Designing a nanobody against an Aeromonas UPF0033 domain

The target is a UPF0033 domain-containing protein from Aeromonas: MERVDLRALRCPEPLIRVKLWLREAATGETRELLLSDPGSRRDIPRYLTRMGHHWETCEESADHLHLRVQVCHKELL

The starting nanobody, numbered sequentially along its chain, is: QVQLVESGGGSVQAGGSLRLSCAASGYPLILFPTGWFRQAPGKEREGVAALNPELGSTYYADSVKGRFTVSLDNAKNTVYLQMNSLKPEDTALYYCAAVAFIEEGGLKASYYRYWGQGTQVTVSA

In silico complex, binder last:
Amino acid sequence: MERVDLRALRCPEPLIRVKLWLREAATGETRELLLSDPGSRRDIPRYLTRMGHHWETCEESADHLHLRVQVCHKELL
Amino acid sequence: QVQLVESGGGSVQAGGSLRLSCAASGYPLILFPTGWFRQAPGKEREGVAALNPELGSTYYADSVKGRFTVSLDNAKNTVYLQMNSLKPEDTALYYCAAVAFIEEGGLKASYYRYWGQGTQVTVSA
Repeated sequence: MERVDLRALRCPEPLIRVKLWLREAATGETRELLLSDPGSRRDIPRYLTRMGHHWETCEESADHLHLRVQVCHKELL
Repeated sequence: QVQLVESGGGSVQAGGSLRLSCAASGYPLILFPTGWFRQAPGKEREGVAALNPELGSTYYADSVKGRFTVSLDNAKNTVYLQMNSLKPEDTALYYCAAVAFIEEGGLKASYYRYWGQGTQVTVSA
């Protein structure tokens, strides 16, 4: 499982990186994300939920958020 | 740093056309909603047109439907507003806006975080 460290990046850069990945990723593909930027820690889980992807917290502290993401593309009308 | 720069404004007679451009740096427009807003003197800022490239959605105010078209050139990282059949009522300062959050866009100014300085459009009778 690939682990991507985005902790050095600030909003909107981590979300940009996640969106670029999801555009190329297949349903079922997984990735772990390391985030520190407060905006990104708020925005990325909300985005994943909105788009229908599965995610869970592996670890969380005041300094960072470690997510596991599983891609689930929804059919668009 | 996210920057939006509008251009293409000017003066035109009623019935004429203009194309506004919004060039972005530090912000890939293909990944996020972009909106066009306008404000005439003494009026509130209103949404004109918006594009969500990720969802393929476009939005238009009723007052501009059929006359204005929003589009994206990803290679230039630029959004356009093609304005046809212009009316004196279209006279305003036009702003390009972009979200920093997961908002779907649309015509509410409160959804948008980044704003350009605006470009003036003046339509004479």

Every structure and binding outcome here is a computed prediction, with no affinity measurement behind it.

The first candidate, F32Y/Y114H, is far less likely to bind, by the model. In the starting design, our initial template, F32 of CDR1 lies against the target's helical residues L15, I16 and K19, while Y114 of CDR3 grazes target P12. Both substitutions add polarity near largely nonpolar surfaces, which may be costly, but the candidate has no reliable pose in which to check.

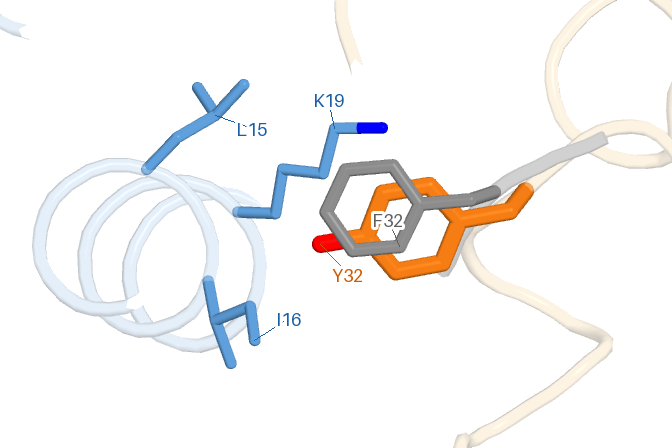
F32Y beside target L15, I16 and K19, with the old side chain gray, the new one orange and target residues blue. These views use one predicted model apiece and draw its polar contacts as dashes; some don't hold up in repeat predictions, and the text doesn't count them.

E54N/I102R also ranks far lower. In CDR2, E54 forms a salt bridge with target K19 and a hydrogen bond with target Y47. In CDR3, I102 rests against target R46 and Y47, its backbone hydrogen-bonded to target R50. The model cannot place this candidate with confidence. Removing an acid and adding a base plausibly both suit such a positive surface poorly.

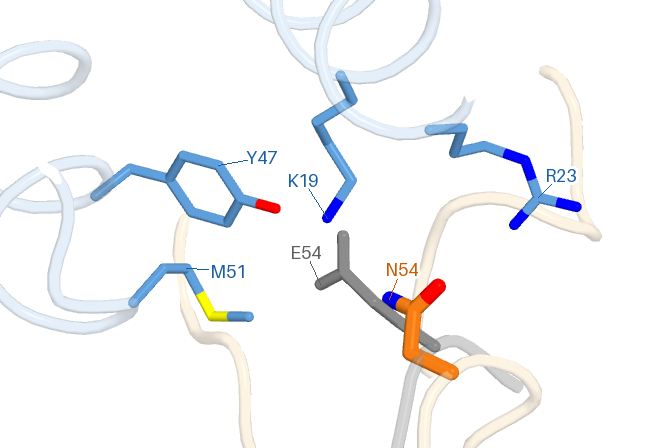
E54N with target K19, R23, Y47 and M51.

L55F/E103L is predicted to be neutral, and the template stays. Phenylalanine at CDR2 position 55 reaches target R50 and M51, where leucine had no lasting contact, while CDR3 position 103 gives up a faint touch on target R50. The extra contact brings no net gain.

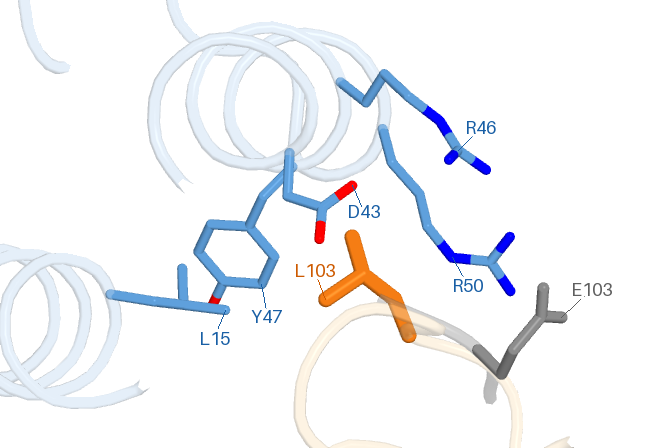
E103L with target L15, D43, R46, Y47 and R50.

L31I/A100P is favored by the calculation and becomes the template. In CDR1, I31 keeps leucine's backbone hydrogen bond to target K19 and its contact with target L20, but trades target I16 for R23. In CDR3, where alanine made no stable contact, P100 sits against target P12 and forms another backbone hydrogen bond to K19. Proline may help by stiffening the loop, though neither substitution is tested alone.

The pose shifts too. Binder Y27 now hydrogen-bonds to target E13 and covers target I16, binder I30 meets target R23, and binder F32 leaves target L15 and K19.

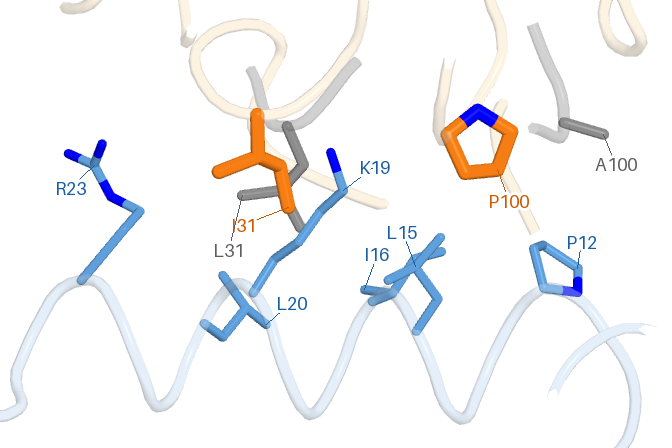
L31I/A100P with target P12, L15, I16, K19, L20 and R23.

I31Y ranks lower than this new template. Tyrosine keeps the backbone hydrogen bond and the same target neighbors, K19, L20 and R23. However, binder I30 loses target R23, and binder R113 comes close to the like-charged target R42. The larger ring may disturb the fit, even though binder Y27 gains target P12.

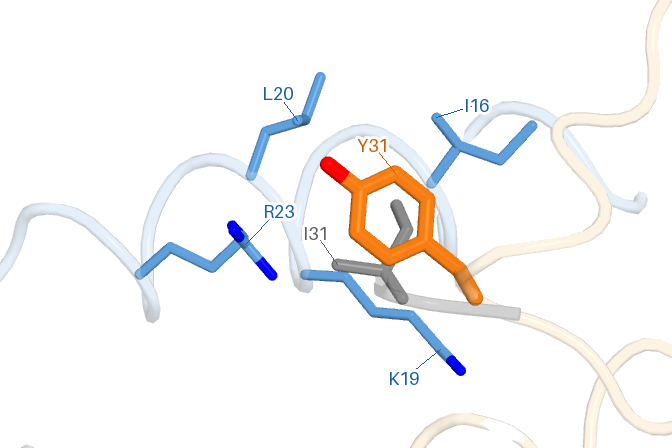
I31Y with target I16, K19, L20 and R23.

G106L/Y114F, both in CDR3, is predicted to be beneficial and is carried forward. Position 106 has no persistent target contact with either residue, and F114 lies against target P12 just as tyrosine did. Elsewhere, binder E103 gains a salt bridge to target R46, while binder L55 loses target R50. Leucine is less flexible than glycine and might settle the loop, but the credit belongs to the pair.

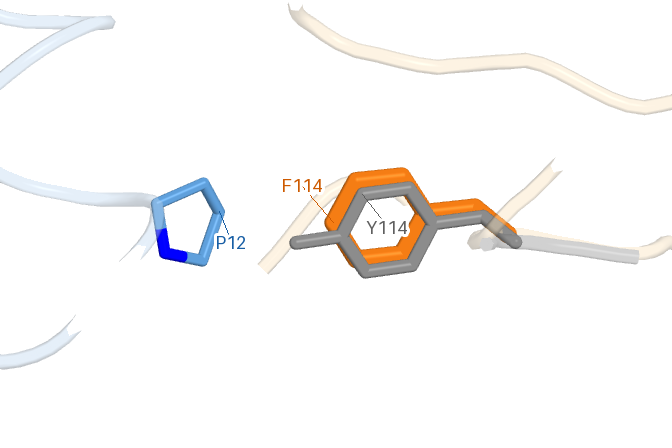
Y114F with target P12.

L55W is disfavored. The template's leucine touches target M51, and tryptophan reaches both M51 and R50. As with phenylalanine earlier, covering more of this patch brings no predicted gain, and the contacts do not explain the drop.

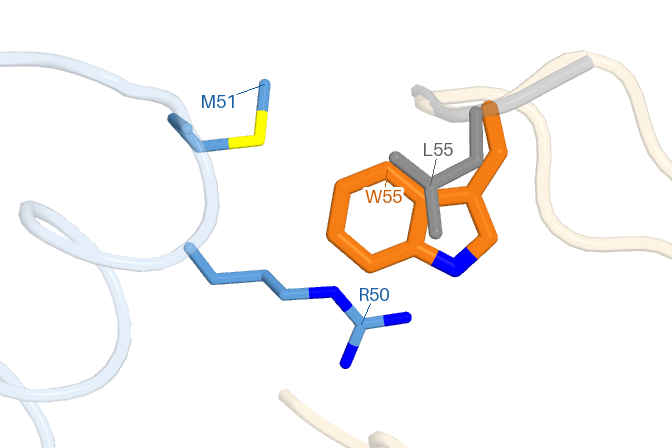
L55W with target R50 and M51.

E54Y/L55F is predicted to be strongly deleterious. Y54 gives up the salt bridge to target K19 and the hydrogen bond to target Y47, lying instead against target M51 and L77. F55 moves from target M51 to R50. Since L55F was part of a neutral pair on an earlier template, the lost glutamate is the likelier cause.

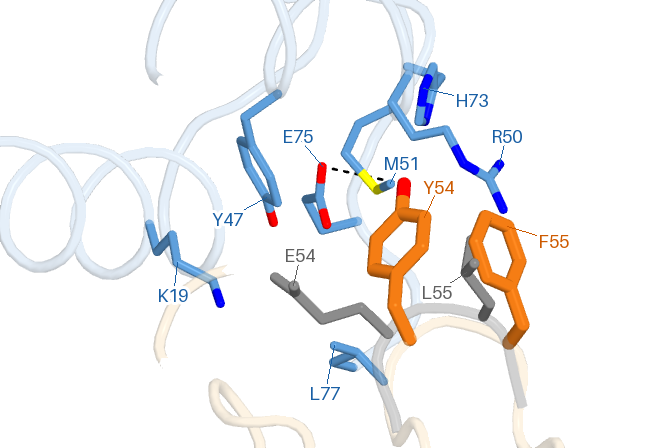
E54Y/L55F with target K19, Y47, R50, M51, H73, E75 and L77.

I31L/R113Y is less likely to bind, by the model. L31 retains the backbone hydrogen bond to target K19, but of its packing partners only target R23 remains. In CDR3, R113 donated a hydrogen bond to the backbone of target C11; tyrosine instead leans on C11 and P12 in that loop. The salt bridge from binder E103 to target R46 also disappears, as does binder I30's contact with target R23. The losses are too scattered to assign to one substitution.

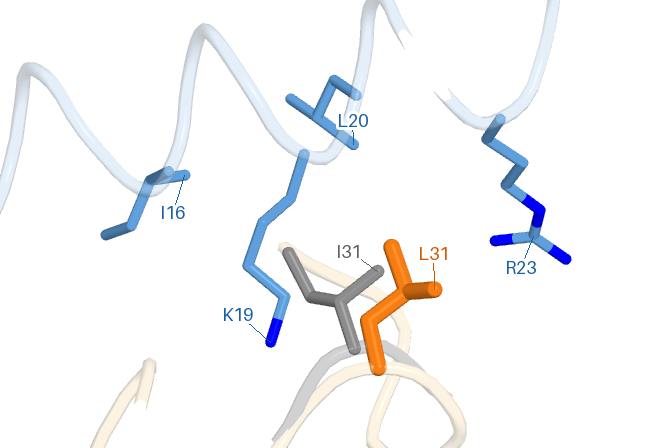
I31L with target I16, K19, L20 and R23.

E54D/F101L ranks lower as well. Aspartate preserves the salt bridge to target K19 and the hydrogen bond to target Y47, though it no longer packs against the lysine. In CDR3, F101 spans target L15, D43, R46 and Y47, and leucine fails to reach R46. Both replacements keep the general chemistry in a smaller side chain, which suggests that reach matters at one or both sites.

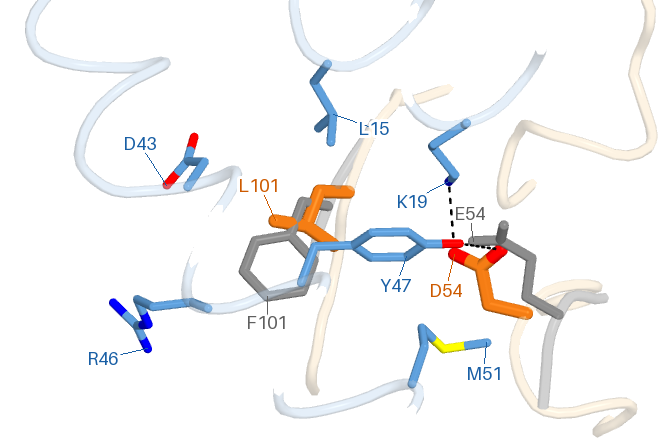
E54D/F101L with target L15, K19, D43, R46, Y47 and M51.

The calculation strongly disfavors Y27F/I30S. Phenylalanine lacks the hydroxyl for Y27's hydrogen bond to target E13, and the ring also loses its hold on target I16 and L20. Serine only brushes target R23, whose long side chain isoleucine lay against. CDR1 thus loosens at two points along the same helix.

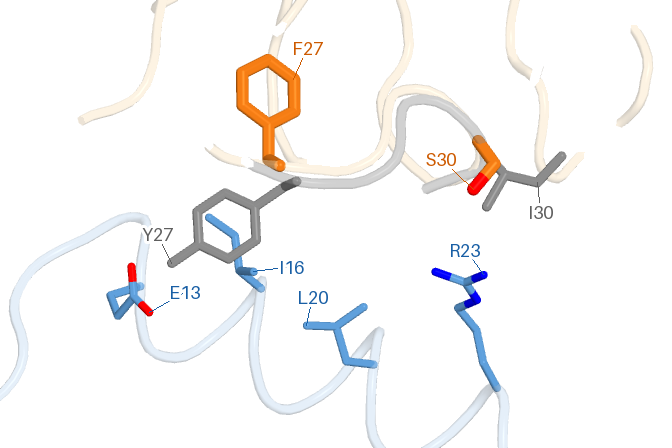
Y27F/I30S with target E13, I16, L20 and R23.

I102Q, on its own, ranks far lower. In the present pose, neither isoleucine nor glutamine makes a consistent contact with the target, so direct contacts cannot explain this. The neighboring binder residue F101 does lose target D43, hinting that I102 supports the shape of CDR3.

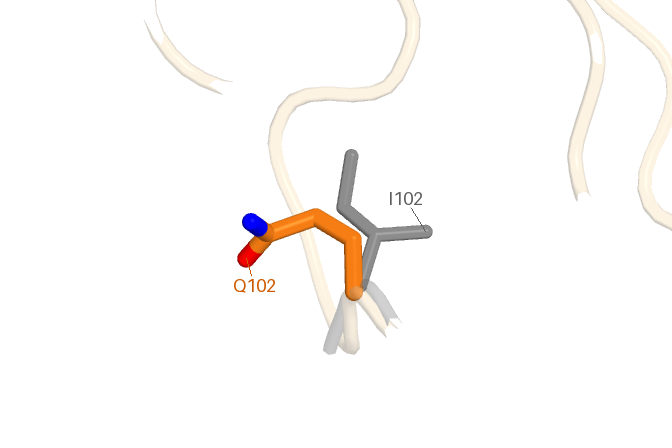
I102Q, with no target residue near enough to be drawn.

R113M leaves the prediction about the same and is not adopted. Methionine trades the hydrogen bond to target C11's backbone for nonpolar contact with target P12. Either that bond is worth little or the new contact makes up for it.

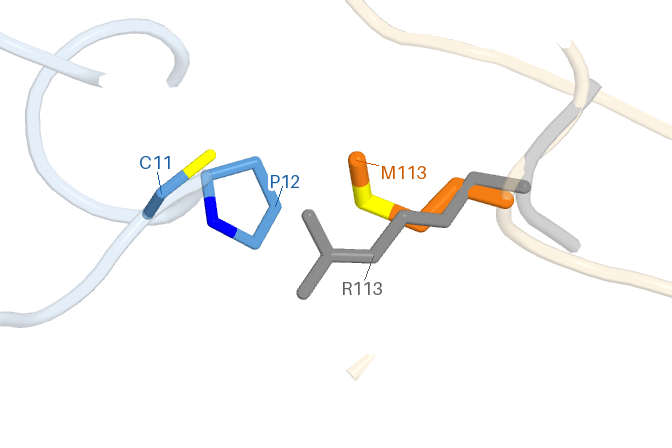
R113M with target C11 and P12.

Y27F/F101N is much less likely to bind, by the model. F27 again loses the hydrogen bond to target E13 and keeps only a glancing contact with target I16. The small, polar N101 hydrogen-bonds to target R50 but abandons the site between target L15, D43, R46 and Y47. One new hydrogen bond appears to be poor compensation for dislodging both rings.

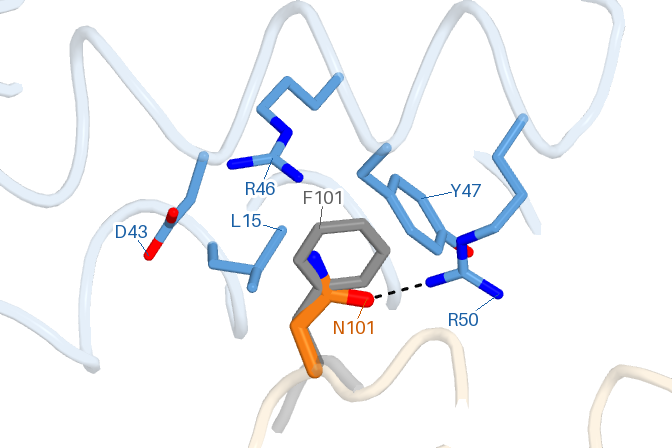
F101N with target L15, D43, R46, Y47 and R50.

F101I/R113F is predicted to be deleterious. I101 retains target L15 and Y47 but misses D43 and R46, while F113 replaces the hydrogen bond to target C11 with packing against C11 and P12. Binder I102 regains a backbone hydrogen bond to target R50. Methionine showed that the C11 bond can be replaced, so the poorer coverage at 101 is a reasonable suspect, although a ring at 113 may also cost something.

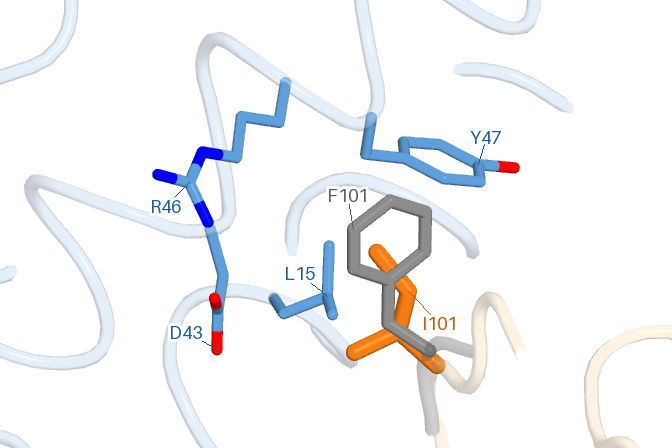
F101I with target L15, D43, R46 and Y47.

F101Y/I102L is disfavored too. Tyrosine keeps target L15, D43 and Y47 but loses R46, and the salt bridge from binder E103 to R46 goes with it. L102, like isoleucine, stays off the target. An added hydroxyl or a change in branching may be enough to unsettle this part of CDR3.

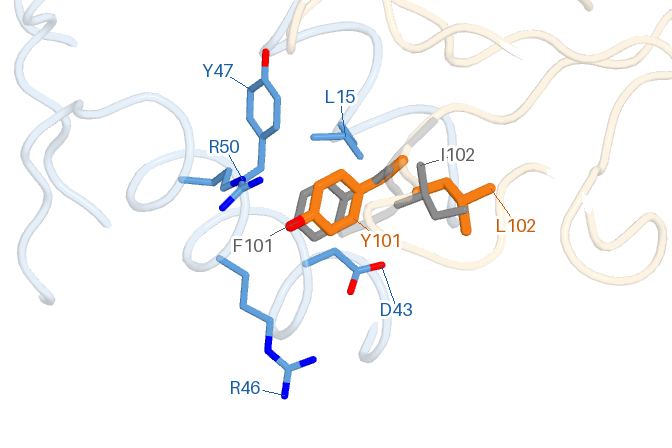
F101Y/I102L with target L15, D43, R46, Y47 and R50.

P33I ranks higher and becomes the template. This CDR1 proline only skimmed target K19, and isoleucine has no regular contact with the target. The gains appear elsewhere: binder E54 meets target M51, and binder P100 and F114 both reach target I16. The effect is probably indirect, with the new residue letting the surrounding loops sit closer.

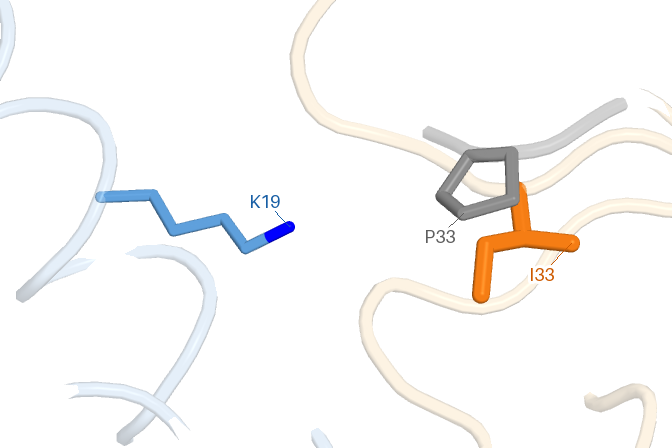
P33I with target K19.

I31L/F114Y comes out neutral in the calculation, so the template is unchanged. L31 matches isoleucine's backbone hydrogen bond and its contacts with target K19, L20 and R23, while Y114 covers target P12 and I16 as phenylalanine did. Binder Y27 adds packing against target E13, and binder P28 loses target L20. These two reversions seem tolerable here, which cautions against crediting the earlier gains to I31 or F114 alone.

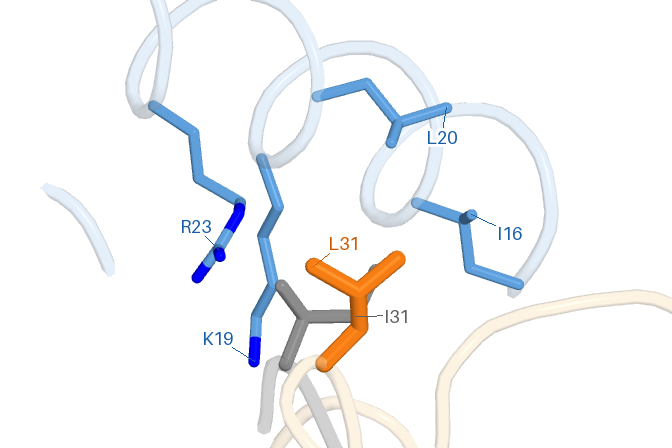
I31L with target I16, K19, L20 and R23.

E54M/E103K is predicted to be strongly deleterious. It removes the acids that pair with target K19 and R46, and puts a positive charge in place of R46's partner. No dependable pose emerges, so lost attraction and added repulsion remain an inference.

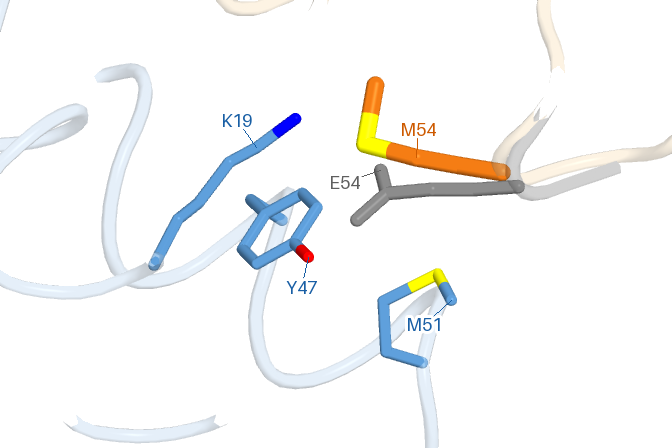
E54M, laid onto the template's pose, with target K19, Y47 and M51.

The best design is the template carrying L31I/P33I/A100P/G106L/Y114F. It ranks far above the start, and its predicted interface is confident.

Its sequence is: QVQLVESGGGSVQAGGSLRLSCAASGYPLIIFITGWFRQAPGKEREGVAALNPELGSTYYADSVKGRFTVSLDNAKNTVYLQMNSLKPEDTALYYCAAVPFIEEGLLKASYYRFWGQGTQVTVSA

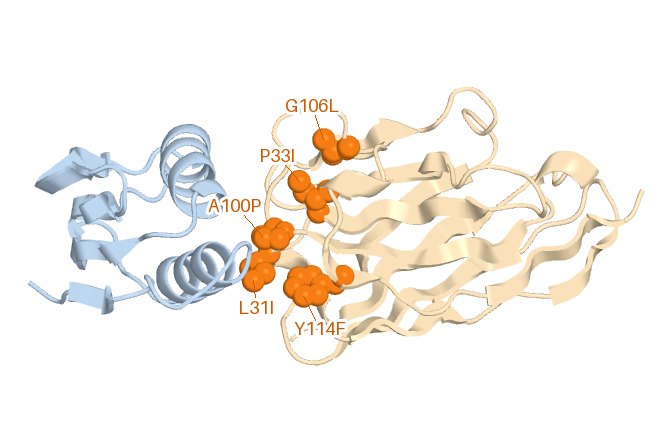
The final complex, with the target pale blue, the binder pale orange and side chains that differ from the start as orange spheres.

Against this target, the predictions favor nonpolar coverage of its helices, combined with acids for its basic residues. Along the target helix from E13 to R23, binder Y27 supplies both a ring and a hydrogen bond, with P28, I30 and F32 adding nonpolar contact. Binder position 31 suits isoleucine or leucine, and both it and P100 offer backbone hydrogen bonds to target K19. Target P12 and I16 accept phenylalanine or tyrosine at binder position 114, and position 113 takes arginine or methionine.

Binder F101 bridges target L15, D43, R46 and Y47, and E54 links target K19 and Y47. Every candidate that replaces either ranks lower, although each also carries a second substitution. Binder E103 adds a salt bridge to target R46. Away from direct contact, the predictions favor isoleucine at binder positions 33 and 102, with L106 retained from a favored pair.

The changes to avoid, by these predictions, are removing the acid at binder position 54, adding positive charge at 102 or 103, dropping the hydroxyl at 27, shrinking or polarizing 101, making 102 polar, and introducing tyrosine at 31 or tryptophan at 55.